The target is the Xcc1710-like domain-containing protein from Gammaproteobacteria.

Target sequence: MKLNIDSSSARYIINAYETGRITVNNQVYSQSLIVTSDQLINQWEPARVEQIDATHILYLVELNPEIILLGTGKTLQFPHPELISIAMQQGIGFEVMDTGSACRTYNILSAEDRNIAAALIML

Starting binder sequence: MKKLSKKEKIEKYLKLQEEHEKELLELMKKDKDPEKLEEEFEQYKIKKKEYLKLIDEVEEMEQ

Co-folded model of the target and the binder:
């Protein structure tokens, strides 16, 4: 999947995604990862949506983004609403998409200088 | 009809996203009847898919 990337001021841009592999700033990653405009965290523990717990969400909250984008892998899978509410209670948006959509949305919003944390599950 | 620019679609998406999340928070403050929560969460998921189409439209404009 080729991603459309404008001249963004974000330090980290997602170049490509396919099941099991994400390319960020021309480097390939195969584990769940977190991408923001100024950080890449290449070891996010959950490999599947059902493995996400409150501690994983609180970690994302500590990055203090405007919106968390959860990429749920090949197909869309919603986490339990109590997990989603953790971010919302702190005034942080929480979007749920398949990972391909999350990568595209991250690039679109970060190109508009929005503070986004993309938490991406590969499979 | 006036065609929304890329920036206008992104702003509309962000406004709808914020409003939609306020609705979920109000839902979760209420009585925690499991059947009612499950039904309302299904409606939440449906509405989310509707406004996410704005992002698909923005992507198409960037060709």
């Amino acid at each position: 999947m080729k991603l459309n990337i404008d001249s963004s001021s974000a330090r980290y841009i997602i170049n490509a995604y396919e099941t099991g592999r994400i390319t960020v700033n021309n480097q390939v990653y195969s584990q769940s990862l977190i991408v923001t405009s100024d950080q890449l965290i290449n070891q996010w523990e959950p490999a599947r949506v059902e493995q996400i717990d409150a501690t994983h969400i609180l970690y994302l909250v500590e990055l203090n983004p405007e919106i968390i984008l959860l990429g749920t892998g090949k197909t869309l899978q919603f986490p339990h609403p109590e997990l989603i509410s953790i971010a919302m209670q702190q005034g942080i948006g929480f979007e749920v998409m398949d990972t391909g959509s999350a990568c595209r949305t991250y690039n679109i919003l970060s190109a508009e200088d929005r503070n986004i944390a993309a938490a991406l599950i590969m499979l | 009809m006036k065609k929304l620019s890329k920036k206008e679609k992104i702003e509309k998406y962000l406004k709808l996203q914020e409003e939609h999340e306020k609705e979920l928070l109000e839902l979760m403050k209420k009585d925690k009847d499991p059947e009612k929560l499950e039904e309302e969460f299904e409606q939440y998921k449906i509405k989310k898919k509707e406004y996410l189409k704005l992002i698909d439209e923005v992507e198409e404009m960037e060709q």

All structures and binding outcomes here are computed predictions, not laboratory measurements.

Problem. Say whether the binder mutations I55G/E59V raise predicted binding over the starting design.

Solution. They don't; they lower it sharply. In the binder's second helix, Ile55 originally rests against target Thr105, and Glu59 forms a salt bridge with target Arg104. The mutant cannot be placed reliably on the target, so its contacts are unknown. Glycine plausibly costs packing and helix stability, while valine cannot pair with a charge. The starting design remains the current lead.

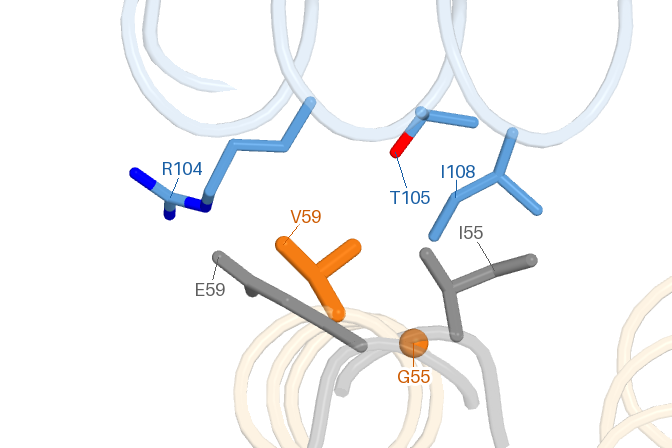
I55G/E59V near target Arg104, Thr105 and Ile108, with old side chains gray, new ones orange and target residues blue. These views use one predicted model apiece and draw its polar contacts as dashes; the text counts only contacts that most of the models share.

Problem. Explain what K48W/E62I does to predicted binding.

Solution. It impairs predicted binding. Binder Lys48, in the second helix, forms a salt bridge with target Glu95 and a hydrogen bond to the Phe94 backbone. Tryptophan keeps the contact with target Phe78 and bonds to the Val96 backbone instead, but loses the charge pairing. Binder Ile62 reaches target Asp6. Bulk at position 48 may be unwelcome, though neither mutation is tested alone.

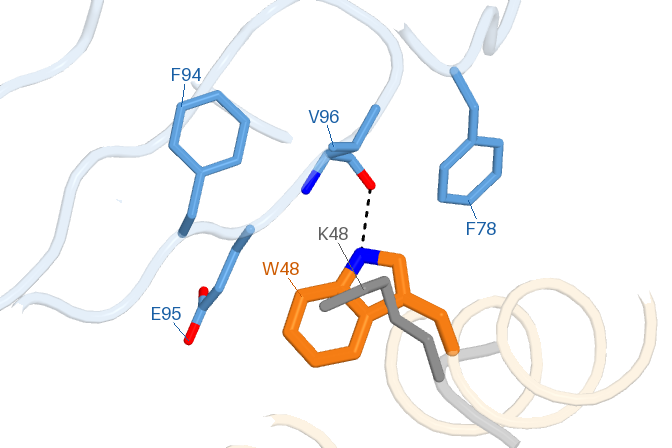
K48W beside target Phe78, Phe94, Glu95 and Val96.

Problem. Does F41W/Y51R improve predicted binding to the target?

Solution. Yes, greatly. Binder Trp41 covers the same target patch as phenylalanine (Phe78, Pro81 and Ile84) with a larger ring. Further along the second helix, Arg51 replaces tyrosine's hydrogen bond to target Glu95 with a salt bridge, a good match for that acidic side chain. Either change could account for the gain. This mutant becomes the current lead.

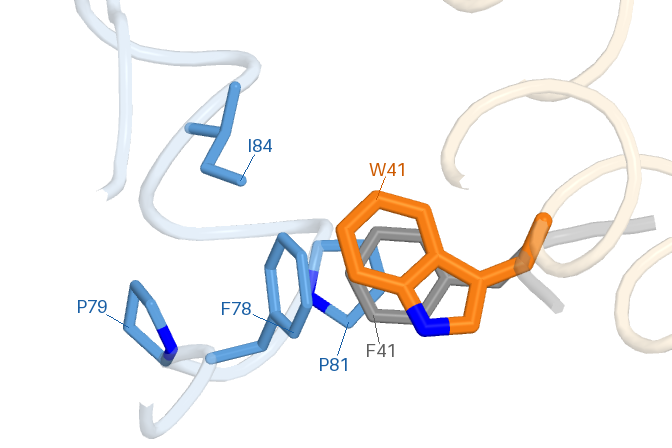
F41W beside target Phe78, Pro81 and Ile84.

Problem. Is the K48A/I55M mutant worth pursuing for binding?

Solution. Yes, it is predicted to bind better. Binder Ala48 gives up lysine's contacts with target Glu95 and Val96 but still touches Phe78. The longer, flexible binder Met55 spans target Thr105 and Ile108, where isoleucine reaches only Thr105. The added nonpolar packing may help, as may removing a lysine from the interface. Both mutations join the current lead.

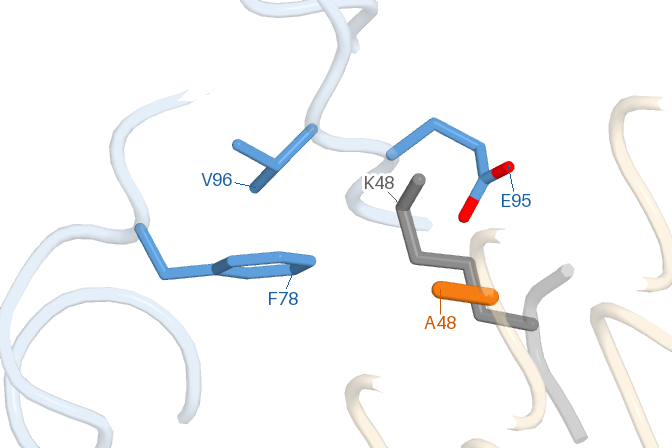
K48A beside target Phe78, Glu95 and Val96.

Problem. Is it true that E21L/L52Q would leave binding unaffected?

Solution. No, predicted binding drops steeply. Glu21, in the binder's first helix, hydrogen-bonds to the backbone of target Phe94. Leucine still touches target Met88, but its side chain cannot make that bond. Binder Gln52 keeps leucine's target neighbors, Met97 and Ser101, yet sets a polar amide against methionine. Both changes could contribute, and neither is kept.

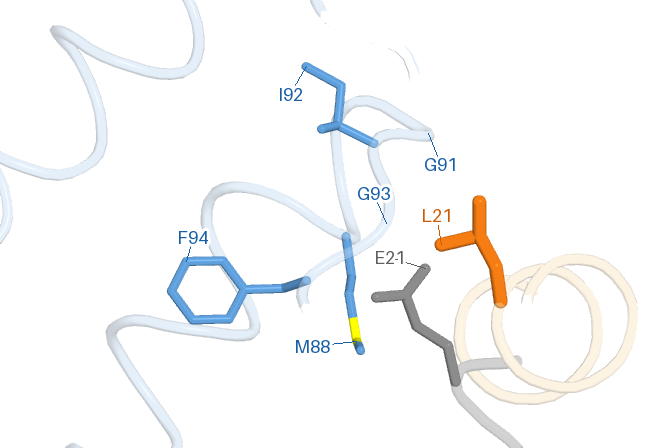
E21L beside target Met88, Gly93 and Phe94.

Problem. Say whether Q43K/L52N raises predicted binding.

Solution. It doesn't; it lowers it severely. Binder position 43 has no lasting target contact in either form. Binder Asn52 leaves target Met97 for Leu76 and hydrogen-bonds to Asp98 and Ser101. The binder shifts, and its Tyr13 loses target Glu95. The new polar bonds apparently cannot replace leucine's nonpolar fit.

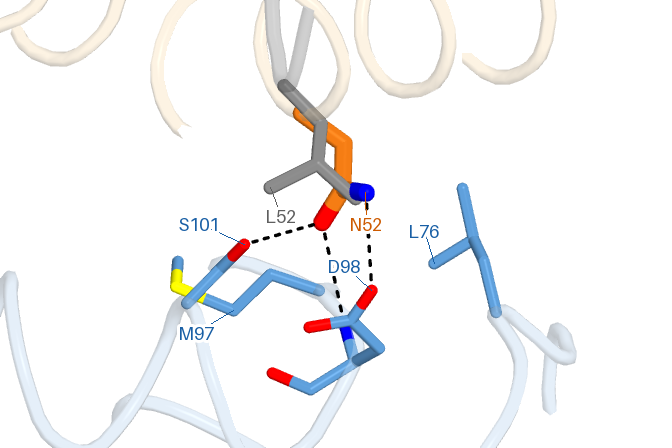
L52N near target Leu76, Met97, Asp98 and Ser101, with the old binder overlaid on the new pose.

Problem. Explain what Y13F/D31E does to predicted binding.

Solution. It leaves predicted binding about unchanged. Phe13, in the binder's first helix, loses tyrosine's hydrogen bond to target Glu95 but still lies against it. Binder Gln17 picks up a bond to that glutamate, perhaps compensating. Binder position 31, in the loop, makes no steady contact before or after. The current lead stands.

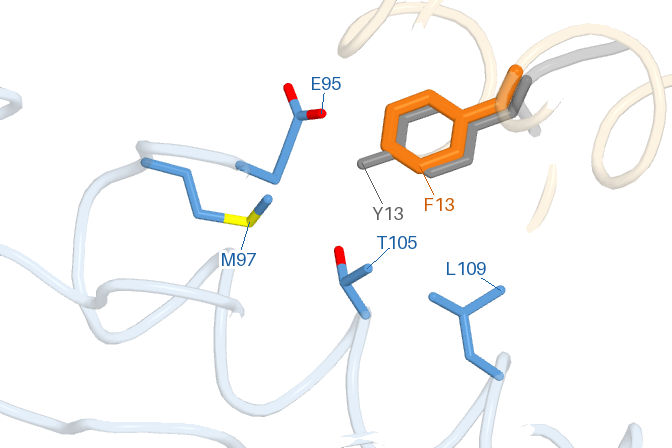
Y13F beside target Glu95, Met97, Thr105 and Leu109.

Problem. Does K7Q/L52N improve predicted binding to the target?

Solution. No, it makes it much worse. Neither residue at binder position 7 engages the target consistently. Binder Asn52 again trades target Met97 for hydrogen bonds to Asp98 and Ser101, and the binder again shifts. The repetition points to L52N as the likely cause.

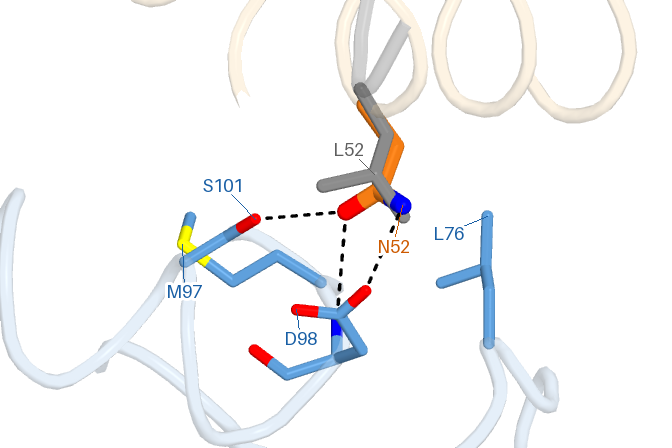
L52N near target Met97, Asp98 and Ser101, with the old binder superposed on the new pose.

Problem. Is the L25Y/L52N mutant worth pursuing for binding?

Solution. No, it is predicted to bind far worse. Tyr25, in the binder's first helix, retains leucine's contacts with target Met88 and Gln89. This time binder Asn52 stays on target Met97, though it loses Ser101. Merely touching the methionine seems insufficient; the site probably needs a larger, nonpolar side chain.

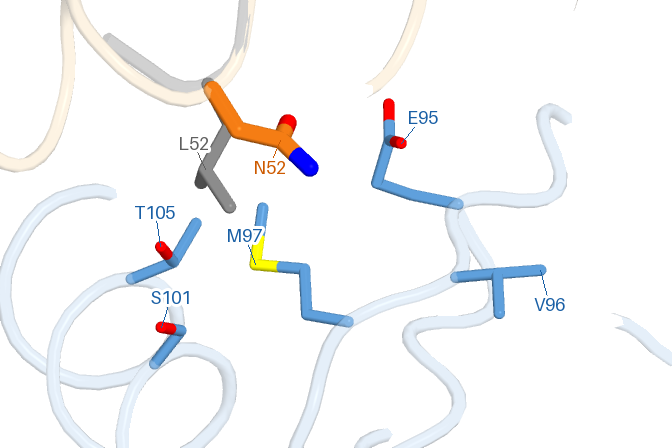
L52N beside target Val96, Met97 and Ser101.

Problem. Is it true that K7Q/Y13F would leave binding unaffected?

Solution. No, predicted binding drops. Binder Gln7 gains a hydrogen bond to target Glu112, while binder Phe13 loses the one to target Glu95. Y13F is tolerated alongside D31E, so the cost may lie in losing lysine's charge, or in the absence here of a compensating bond from binder Gln17. The contacts do not settle it.

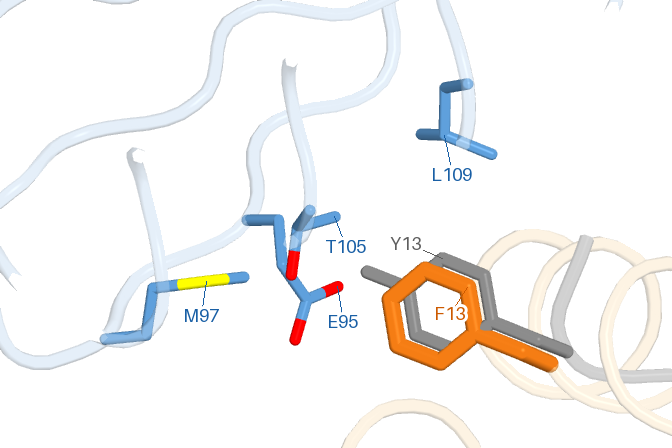
Y13F near target Glu95, Met97 and Leu109.

Problem. Say whether Q17K/E59L raises predicted binding.

Solution. It doesn't; it lowers it. Binder Lys17 extends from target Glu95 to Gly93 and Phe94 without forming a salt bridge. Binder Leu59 adds target Ser101 and Ile108 but removes a negative charge beside Arg104. Meanwhile, binder Met55 loses target Ile108. The mutated residues touch more of the target, so the cause of the decline is unclear.

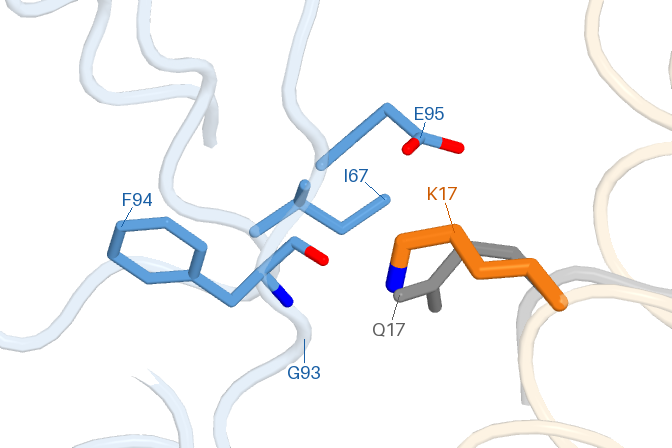
Q17K beside target Gly93, Phe94 and Glu95.

Problem. Explain what M28H/V58M does to predicted binding.

Solution. It impairs predicted binding severely. Met28, late in the binder's first helix, lies across target Pro81, Glu82 and Ser85, whereas histidine only grazes Ser85. Binder Met58 keeps valine's contact with target Ile108. The stiffer, more polar histidine seems a poor fit, though extra bulk at position 58 may also hurt.

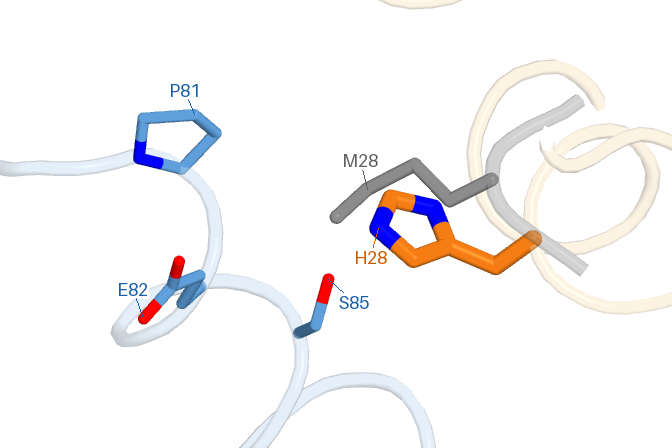
M28H beside target Pro81, Glu82 and Ser85.

Problem. Does E11T/M28H improve predicted binding to the target?

Solution. No, it makes it worse. Binder Thr11 gives up only glutamate's glancing contact with target Arg114, while binder His28 holds none of methionine's contacts. A second decline with M28H suggests that methionine helps anchor this end of the interface.

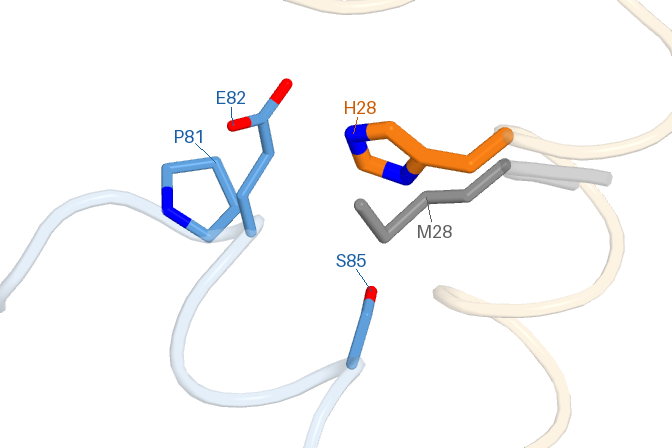
M28H near target Pro81, Glu82 and Ser85.

Problem. Is the L14E/K49V mutant worth pursuing for binding?

Solution. Not for binding, which is predicted to stay about the same. Glu14, in the binder's first helix, keeps target Leu109 and adds a salt bridge to Arg114. In the second helix, the shorter Val49 nearly loses lysine's contact with target Leu76. The effects may cancel, or both may be small. Neither mutation is kept.

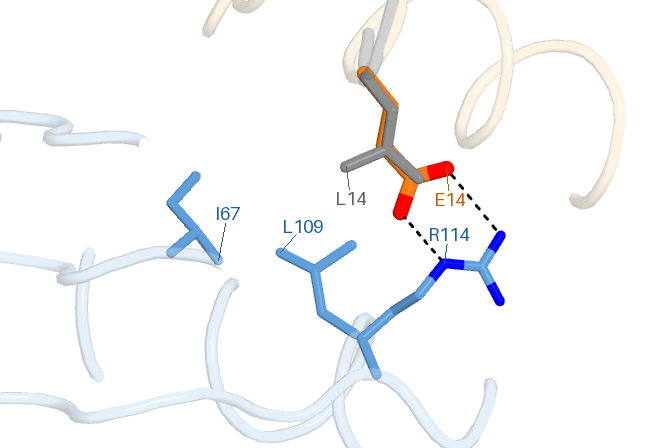
L14E beside target Ile67, Leu109 and Arg114.

Problem. Is it true that L52I/E59M would leave binding unaffected?

Solution. Yes, predicted binding is essentially unaffected. Binder Ile52 loses target Ser101 but preserves nonpolar contact with Met97, which seems to matter more. Binder Met59 stays against target Arg104 and adds Ile108, while binder Asp56 gains a salt bridge to that arginine. The current lead is retained.

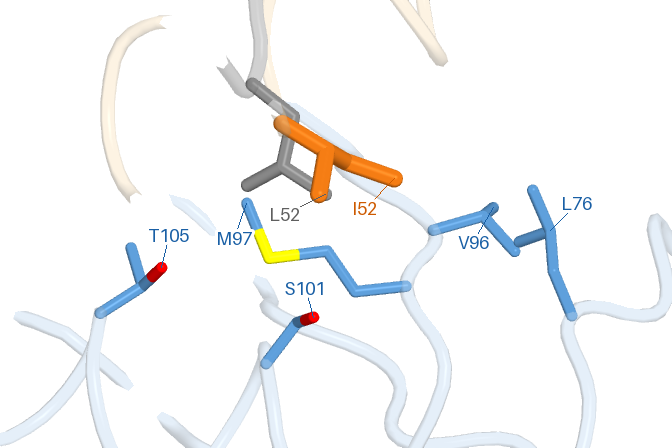
L52I beside target Leu76, Met97 and Ser101.

Problem. Say whether L14F/W41V raises predicted binding.

Solution. It doesn't; it lowers it greatly. Binder Phe14 adds target Ile67 and Arg114 to the Leu109 contact, but the small binder Val41 no longer reaches target Ile84. Binder Ala48 also loses target Phe78. An underfilled hydrophobic patch is a plausible cause, although L14F may contribute.

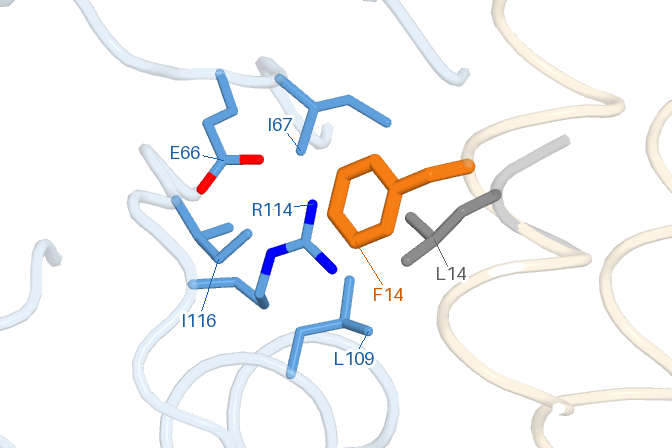
L14F beside target Ile67, Leu109 and Arg114.

Problem. Explain what W41L/K49F does to predicted binding.

Solution. It impairs predicted binding. Binder Leu41 retains target Pro81 but loses Phe78 and Ile84, and binder Phe49 gives up lysine's contact with target Leu76. Again, a smaller aliphatic residue appears unable to replace the broad ring at position 41.

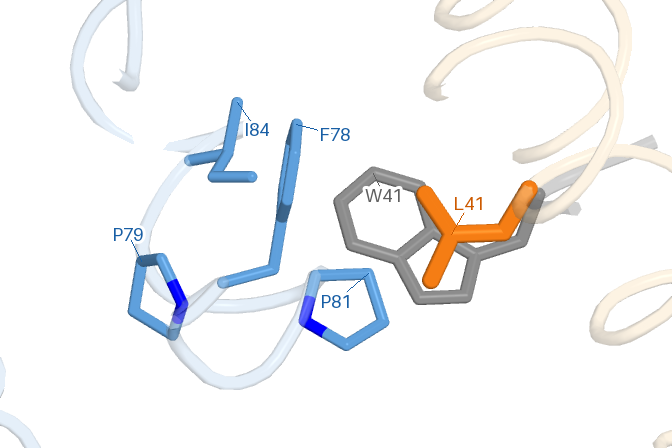
W41L beside target Phe78, Pro81 and Ile84.

Problem. Does W41F/L52M improve predicted binding to the target?

Solution. No, it is roughly neutral, and the current lead stands. Binder Phe41 covers target Phe78, Pro81 and Ile84 as tryptophan does, and binder Met52 keeps nonpolar contact with target Met97. Either ring seems adequate, which hints, without proving, that Y51R supplies much of the earlier F41W/Y51R gain.

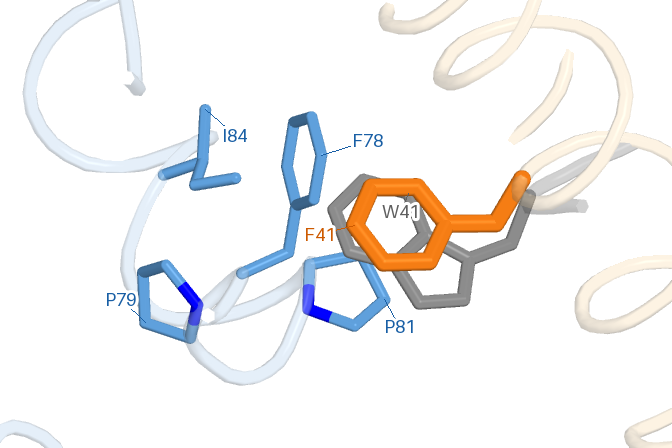
W41F beside target Phe78, Pro81 and Ile84.

The best design overall carries F41W/K48A/Y51R/I55M and is predicted to bind far better than the start, with a confidently modelled interface.

Final binder sequence: MKKLSKKEKIEKYLKLQEEHEKELLELMKKDKDPEKLEEEWEQYKIKAKERLKLMDEVEEMEQ

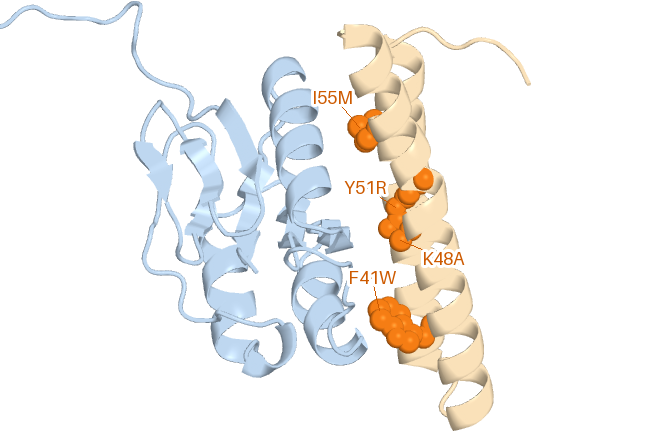
The final complex, with the target pale blue, the binder pale orange and the side chains of F41W/K48A/Y51R/I55M as orange spheres.

The predictions favor a binder that covers this target's nonpolar patches: an aromatic ring at position 41 against target Phe78, Pro81 and Ile84; leucine, isoleucine or methionine at 52 against target Met97; and methionine at 28 across target Pro81, Glu82 and Ser85. They also favor alanine at 48 together with methionine at 55, which reaches target Thr105 and Ile108. The favored polar contacts are binder Arg51 with target Glu95 and binder Glu21 with the target's Phe94 backbone.

The predictions disfavor binders with polar amides at 52, valine or leucine at 41, or histidine at 28. On thinner evidence, they also disfavor glycine at 55, tryptophan at 48 and leucine at 21. Because every mutant carries two mutations, each of these single-position preferences is an inference.